A protein surface rich in charged and polar side chains is well served by water, and a binder has to replace the interactions it displaces there. The site considered here, on a CENP-V/GFA domain-containing protein from Ascomycota, mixes acidic, basic and polar residues across helices and loops, with few hydrophobic side chains among them. The binder is an antibody Fv. All structures, and every gain, loss or unchanged result described below, are computational estimates rather than measurements.

Target sequence: MRTGYCEVPHTDRGNHSVAGIVTDEFLDFSASRGNDLRQAGLTNGCKWCLCVSRWKEAFDARTGDADPKVPKVVLRATNESALKGVPIDALTKFAVDAEAPNATSSS

Starting Fv: VH: QVQLQQSAAELARPGASVKMSCKASGYTFILYDIHWIKQRPGQGLEWIGYIDPLRDKTEYNQKFRDKTTLTADKSSSTAYMQLSSLTSEDSAVYYCARFDYYYIALDYWGQGTLVTVSA VL: QAVVTQESALTTSPGETVTLTCRSSTGAVTIDNYANWVQEKPDHLFTGLIGGASNRVPGVPARFSGSLIGDKAALTITGAQTEDEAIYFCALLYNGYDVFGGGTKLTVL

Folding the sequences together gives this model.
């Protein structure tokens, strides 16, 4: 993300549109699925433009909404092309920059 | 059920143009790219290019860039391919296929449009 | 220009396991080539089977699997059936352009 945004050029068949913050759990899971991002130098906490299918793979394999396997999403840096692989509600569920509901009782 | 319904066979003269259609149904049209593929008898498949109706973008195989024009009408969920300056080399069956970014796959294909270029 | 090479023909029998391969002239096939496998049945009936080397399209029978084996993409049919007699094409991505192989005619006797 050199510009702070996942640009998704026309040569990007993987659709690397999901601006994600990877975890060790994601890196392990994705490597087990043939996507070894540690070989590209990624470590826990790195920001990366993820292939939409790889993010959804982790999302679908989650054991709950707190599962660290699913990378958090930076919506302002995520390209609209992500919607060609995942619904907006899934991305928003894991977004660090989604607007919170106006809930006064829960703090 | 996903369906890509292609327009009828075309018979054309050399130097003419033809425009064929690919009507999509059973899914949200703008969320999937439409790819176009040429099949000549005995020559297998050639990739022509695609249109991305979400982002209003097209990409072409360089071989076909001056031959083809890809467009889409979002309101009718229809993709179009126009072939110009026809020659006998353009005689083929042309397919549209849907691209699914989750499976990274050309999952559903149209039935093909036969183009015959004859003097 | 990249060339994608497939076996021209293979013969198998019902219940057998058969593997079709897809080779790149530019080197080893990797996940970045996003191998696609499609089936052509008579007459011109195309169906997508596999994308991204190993992702089975929904509705495709589980006997179809895709993988990277050595330096090639592979389509494996575990327990072939008579209806699997077809032509199978692979496609590999090169710098935004897809290149199809010549297709493998699979005969199931």
């Amino acid at each position: 993300m050199r510009t702070g945004y996942c640009e998704v050029p026309h040569t990007d068949r993987g659709n690397h549109s999901v601006a994600g913050i990877v975890t060790d759990e994601f890196l392990d899971f994705s490597a087990s699925r043939g996507n070894d991002l540690r070989q590209a130098g990624l470590t826990n906490g790195c920001k990366w433009c993820l292939c939409v299918s790889r993010w959804k793979e982790a999302f679908d394999a989650r054991t709950g909404d707190a599962d660290p396997k699913v990378p958090k999403v930076v919506l302002r840096a995520t390209n609209e092309s992500a919607l060609k692989g995942v619904p907006i509600d899934a991305l928003t569920k894991f977004a660090v920059d989604a607007e919170a509901p106006n809930a006064t009782s829960s703090s | 059920q996903v369906q890509l319904q292609q327009s009828a066979a075309e018979l054309a003269r050399p130097g003419a143009s033809v425009k064929m259609s690919c009507k999509a149904s059973g899914y949200t049209f703008i969320l999937y790219d439409i790819h176009w593929i040429k099949q000549r008898p005995g020559q297998g498949l050639e990739w022509i290019g695609y249109i991305d109706p979400l982002r209003d973008k097209t990409e072409y195989n360089q071989k076909f860039r001056d031959k083809t024009t890809l467009t889409a009408d979002k309101s009718s969920s229809t993709a179009y391919m126009q072939l110009s300056s026809l020659t006998s080399e353009d005689s083929a069956v042309y397919y549209c296929a849907r691209f699914d970014y989750y499976y990274i796959a050309l999952d559903y294909w149209g039935q093909g449009t036969l183009v015959t270029v004859s003097a | 220009q990249a060339v994608v090479t497939q076996e021209s023909a293979l013969t198998t029998s019902p219940g057998e396991t058969v593997t079709l391969t897809c080779r790149s002239s530019t080197g080893a096939v990797t996940i970045d080539n996003y191998a696609n496998w499609v089936q052509e049945k008579p007459d011109h009936l195309f169906t997508g089977l596999i994308g991204g080397a190993s992702n089975r399209v929904p509705g495709v029978p589980a006997r179809f699997s895709g993988s990277l084996i050595g330096d090639k993409a592979a389509l494996t049919i575990t327990g072939a059936q008579t209806e699997d007699e077809a032509i199978y094409f692979c496609a590999l991505l090169y710098n935004g352009y897809d290149v199809f192989g010549g297709g493998t005619k699979l005969t199931v006797l």

Heavy-chain residues carry the prefix H:, light-chain residues L:, and target residues none. Numbering is sequential along each chain and follows no antibody scheme. Each variant is built on and compared with the parent, the best design up to that point.

In the starting model, target R13 forms a salt bridge with L:D98 and lies against H:F99, H:I104, L:Y34 and L:L93. K84 pairs with H:D33 and H:D52 and is flanked by H:L54 and H:Y101. H:R55 hydrogen bonds to the backbone of V8, H:E59 meets H10, and H:Y102 rests on S53 and K56.

The first variant changes L to V at position H:31, in CDR-H1, and ranks lower. The leucine packs against L83, whereas the valine variant cannot be placed on the target with confidence. A shorter side chain may fail to reach this hydrophobic spot, but no reliable model confirms that.

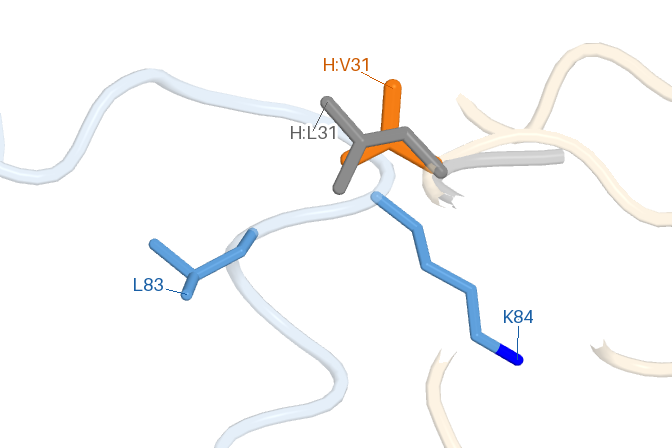
L to V at H:31 beside L83 and K84, with the old side chain in gray, the new one in orange and target residues in blue. Each close-up shows one of several predicted models, with close polar atoms joined by dashes; the description keeps to bonds found in a majority of the models.

With N to Y at position L:95, in CDR-L3, predicted affinity falls. The asparagine only grazes T11, and the tyrosine variant has no dependable binding geometry. So marginal a contact does little to explain the loss.

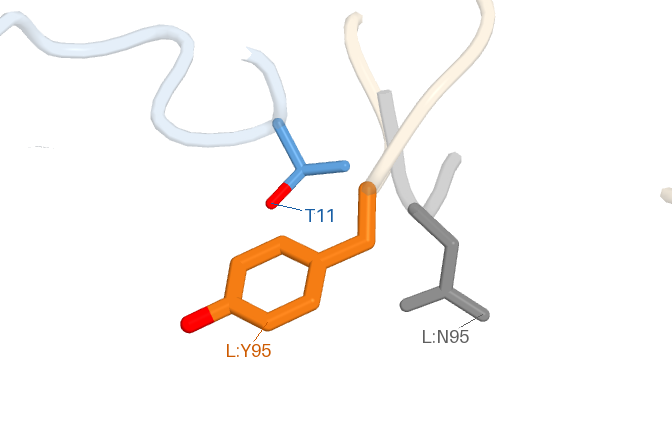
N to Y at L:95, shown with target T11.

The next variant combines D to R at position H:52, R to E at position H:55 and Y to K at position H:101, and it underperforms badly in silico. In the parent these residues provide a salt bridge to K84, a hydrogen bond to the V8 backbone and packing on N15 and K84, respectively. The model settles on no convincing complex for the variant. New positive charges near K84 and a negative one near E80 are plausibly repulsive, although their effects cannot be separated.

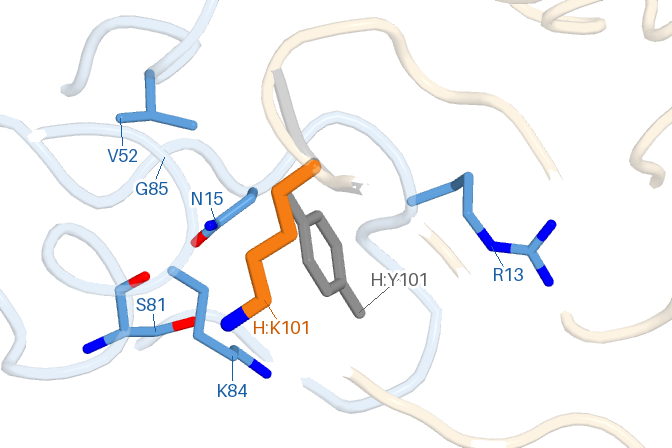
Y to K at H:101, with the variant laid onto the parent's pose, among R13, N15, V52, S81, K84 and G85.

Changing D to Y at position L:98, in CDR-L3, makes the Fv far less likely to bind, by the model. The aspartate's salt bridge to R13 is unavailable to a neutral ring, and the placement of the Fv becomes uncertain. R13 may need a countercharge among its largely nonpolar neighbours.

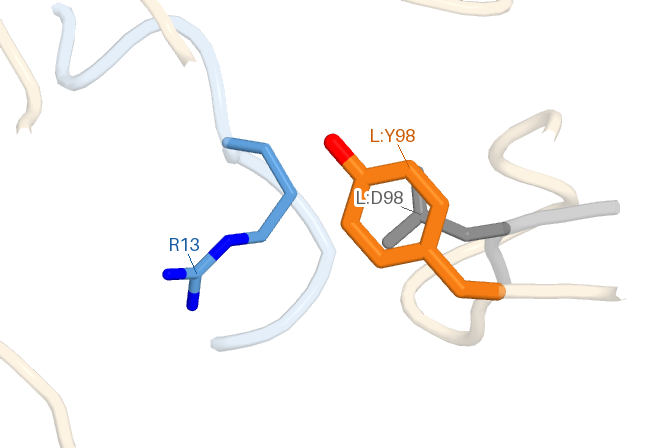
D to Y at L:98, shown with target R13.

Predicted affinity decreases sharply with L to G at position L:93, in the same loop. The leucine lies against R13, and no trustworthy pose emerges without it. Glycine offers no side chain and adds backbone freedom, either of which could loosen the site around the arginine.

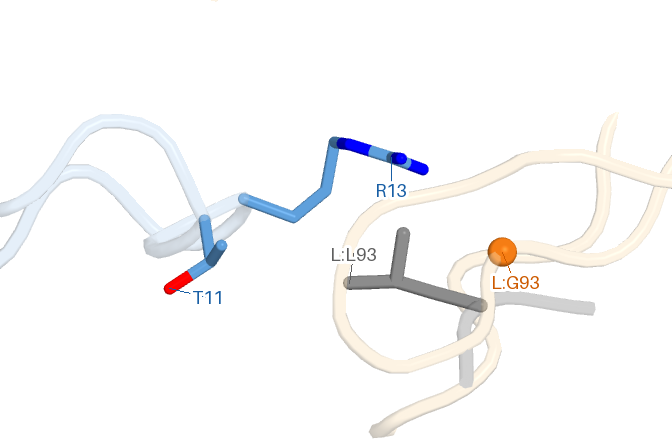
L to G at L:93, shown with T11 and R13.

A change of P to I at position H:53, in CDR-H2, ranks higher. Neither residue touches the target consistently, but H:R55 now packs on V8 and H:Y101 on R13. The benefit therefore appears indirect, perhaps because releasing the proline's backbone constraint lets the loops settle differently. This variant becomes the parent.

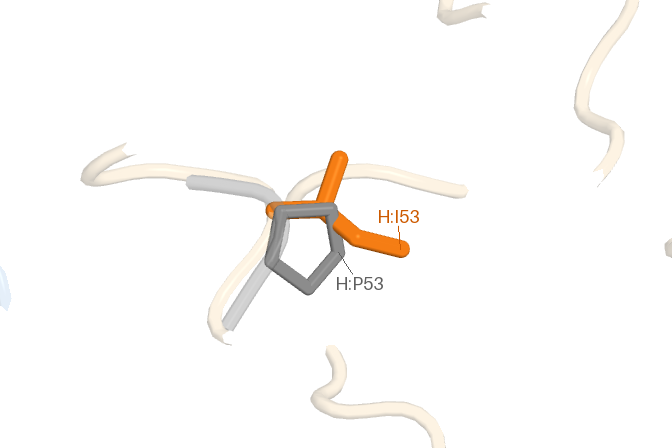
P to I at H:53, with no target residue close enough to be drawn.

On this parent, L to G at position L:93 underperforms in silico. The glycine does not maintain the leucine's contact with R13, while H:Y101 also leaves R13 and H:L54 leaves E80. The penalty is milder than before, and the losses suggest that this side chain helps position the wider interface.

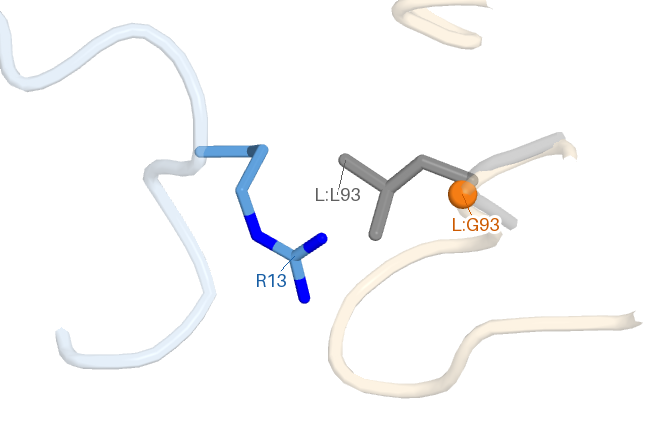
L to G at L:93 in the parent carrying H:I53, shown with R13.

For L to Y at position H:54, in CDR-H2, predicted affinity falls. The tyrosine preserves the leucine's packing on E80 and K84 and adds a hydrogen bond to E80. However, H:R55 gives up its packing on V8, E80 and S81 for H10 and a hydrogen bond to the P9 backbone, and H:K57 also meets H10. The larger ring seems to displace its neighbour at a cost the new bonds do not repay.

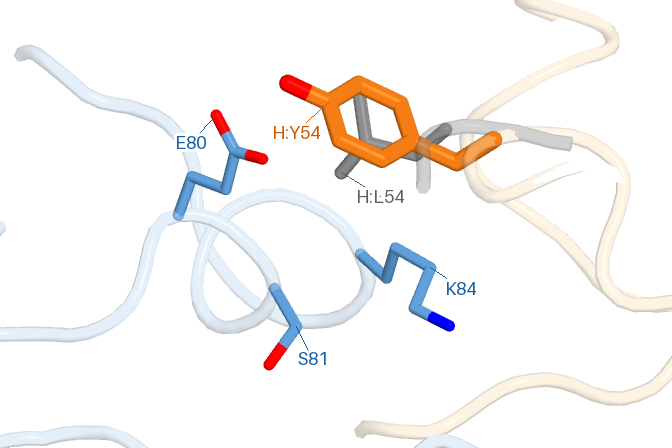
L to Y at H:54, shown with E80, S81 and K84.

Changing L to N at position L:93 raises predicted affinity. Like leucine, asparagine packs on R13. In addition, the backbone of L:G96 hydrogen bonds to R13, and H:I104 reaches S53. Together with the glycine results, this suggests that the position needs a side chain against the arginine, and that a compact polar one suits its charged group better. The change is carried forward.

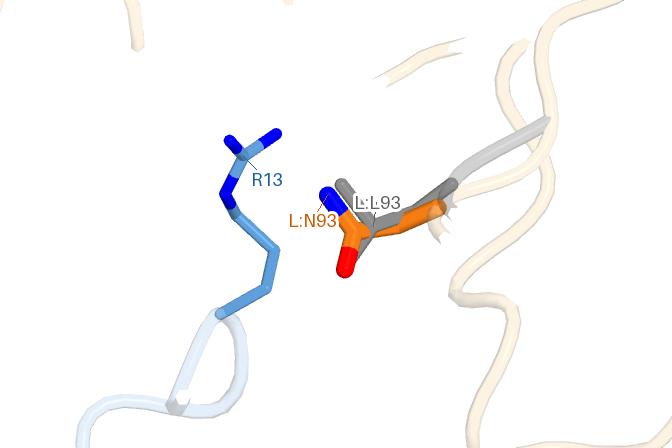
L to N at L:93, shown with target R13.

A variant with D to E at position H:33, Y to D at position H:50 and Y to P at position H:102 ranks far lower. H:E33 loses the salt bridge to K84 and only brushes that residue and H10. H:P102 packs on K56 and G85 but lacks the tyrosine's hydrogen bonds to S53 and D60. H:D50 forms a salt bridge with R13 and a hydrogen bond to H10, both of which the tyrosine scarcely reaches. Elsewhere, H:R55 leaves E80 and S81. The losses apparently outweigh the new bonds, but no single change can be blamed.

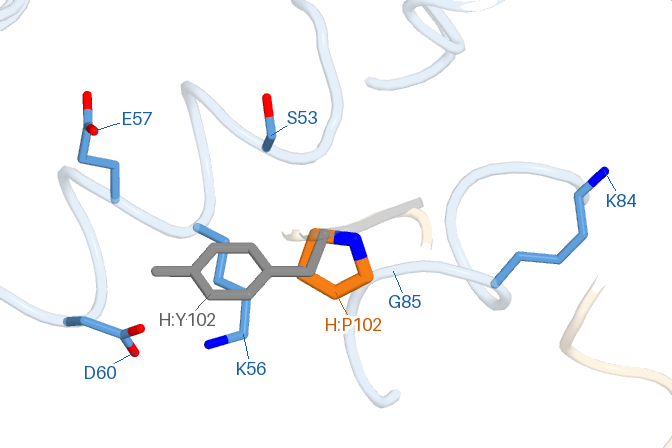
Y to P at H:102, shown with S53, K56, E57, D60, K84 and G85.

Together, L to Y at position H:31, Y to H at position H:32 and A to T at position L:53 outperform the parent in silico. H:Y31 packs on L83 as the leucine does, and the other two positions stay clear of the target before and after. The contacts do not account for the gain or assign it to one change. All three pass into the new parent.

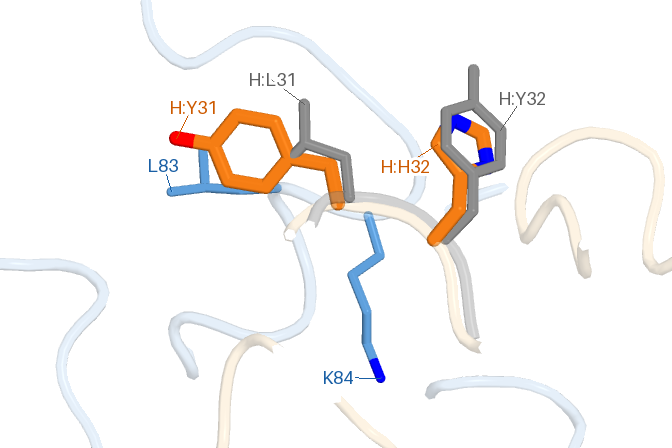
L to Y at H:31 and Y to H at H:32, shown with L83 and K84.

With D to S at position L:98, predicted affinity drops steeply. Serine hydrogen bonds to R13 in place of the salt bridge. H:Y50 and H:K57 gain contacts with H10, while H:Y102 loses its backbone hydrogen bond to S53. A neutral hydroxyl appears to be a poor substitute for the charge.

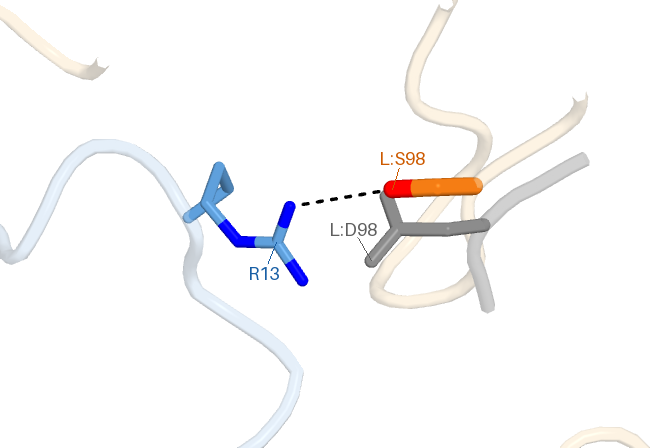
D to S at L:98, shown with target R13.

The combination of Y to L at position H:31, Y to R at position H:50 and N to W at position L:95 is less likely to bind, by the model. H:L31 still packs on L83. H:R50 hydrogen bonds to the H10 backbone but brings a positive charge close to R13, and H:W95's place in the light chain is treated below only as a contact: the tryptophan at L:95 skims T11, where asparagine packs against it. L:G96 gains a backbone hydrogen bond with T11, and H:Y101 leaves R13. Repulsion is a plausible contributor, though this variant does not isolate it.

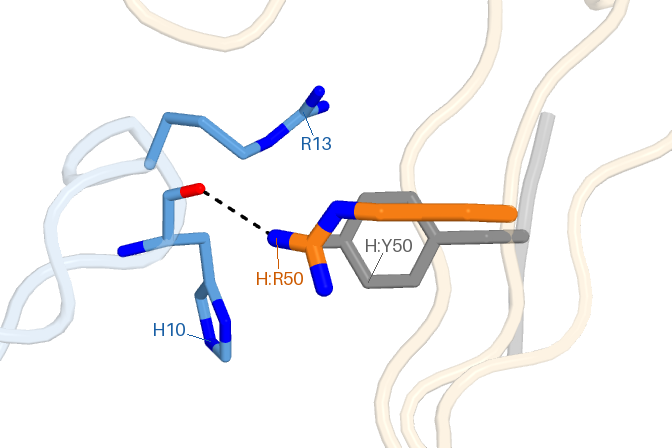
Y to R at H:50, shown with H10 and R13.

A change of D to T at position L:98 ranks much lower. The salt bridge gives way to a glancing contact with R13. As with serine, H:Y50 bonds to the H10 backbone and H:Y102 loses its bond to S53, again consistent with a need for negative charge.

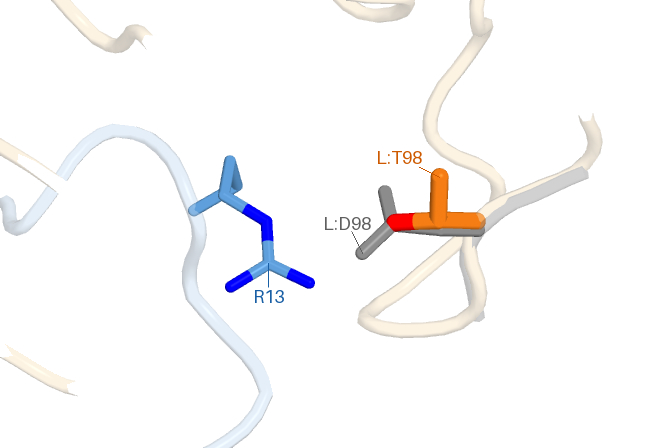
D to T at L:98, shown with target R13.

Predicted affinity decreases greatly with D to W at position L:98. The indole packs on R13 but cannot form the aspartate's salt bridge, and H:Y101 loses contact with R13. Small polar and large aromatic replacements all fare poorly here, which points to their shared lack of charge.

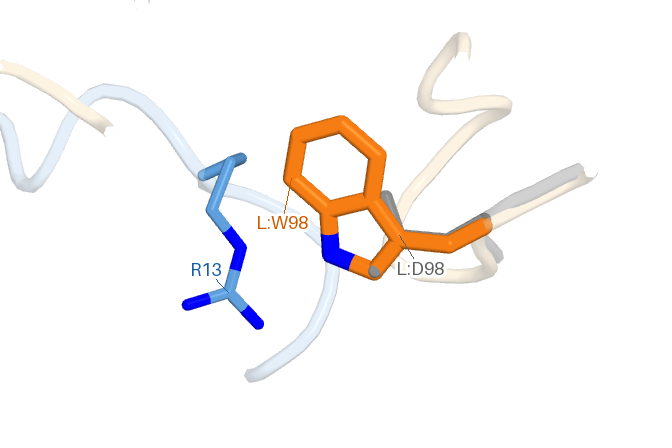
D to W at L:98, shown with target R13.

The variant with D to W at position H:52 underperforms by a wide margin in silico. Tryptophan trades the salt bridge with K84 for packing on E80, S81 and K84. H:L54 leaves K84, and H:R55 forms a salt bridge with E80 while losing S81 and its hydrogen bond to V8. Added bulk seems unable to replace a carboxylate beside this lysine.

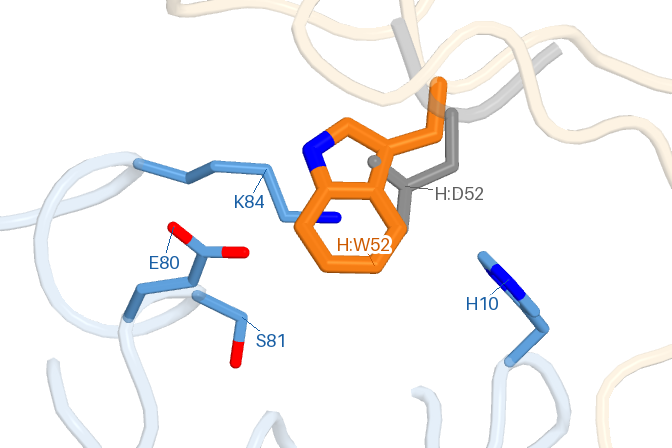
D to W at H:52, shown with H10, E80, S81 and K84.

The best design overall carries H:Y31, H:H32, H:I53, L:T53 and L:N93. It ranks far higher than the starting Fv, and its interface is predicted with confidence.

Final Fv: VH: QVQLQQSAAELARPGASVKMSCKASGYTFIYHDIHWIKQRPGQGLEWIGYIDILRDKTEYNQKFRDKTTLTADKSSSTAYMQLSSLTSEDSAVYYCARFDYYYIALDYWGQGTLVTVSA VL: QAVVTQESALTTSPGETVTLTCRSSTGAVTIDNYANWVQEKPDHLFTGLIGGTSNRVPGVPARFSGSLIGDKAALTITGAQTEDEAIYFCALNYNGYDVFGGGTKLTVL

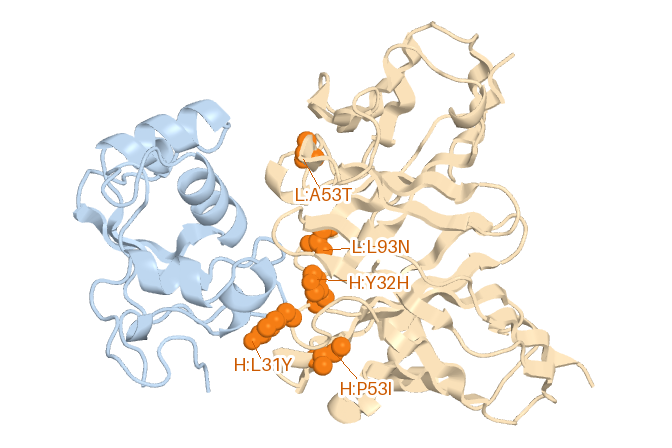
The final complex, with the target in pale blue, the binder in pale orange and side chains that differ from the start as orange spheres.

The predictions favor a binder that meets R13 and K84 with carboxylates and surrounds those pairs with close packing. R13 calls for aspartate at L:98 and a side chain at L:93, where asparagine is preferred to leucine, with H:F99, H:Y101 and L:Y34 alongside. K84 is best served by aspartate at H:52, with H:D33 as a further partner, although H:33 is changed only in combination. Leucine is preferred to tyrosine at H:54, leaving H:R55 beside V8, E80 and S81. At the margins, the favored designs place leucine or tyrosine at H:31 against L83, asparagine at L:95 near T11, and tyrosine at H:102 across S53, K56 and D60. Away from direct contact, isoleucine is preferred to proline at H:53. The models argue against neutral replacements at L:98 or H:52, glycine at L:93, valine at H:31, large rings at L:95 and, more tentatively, added positive charge near R13 or K84.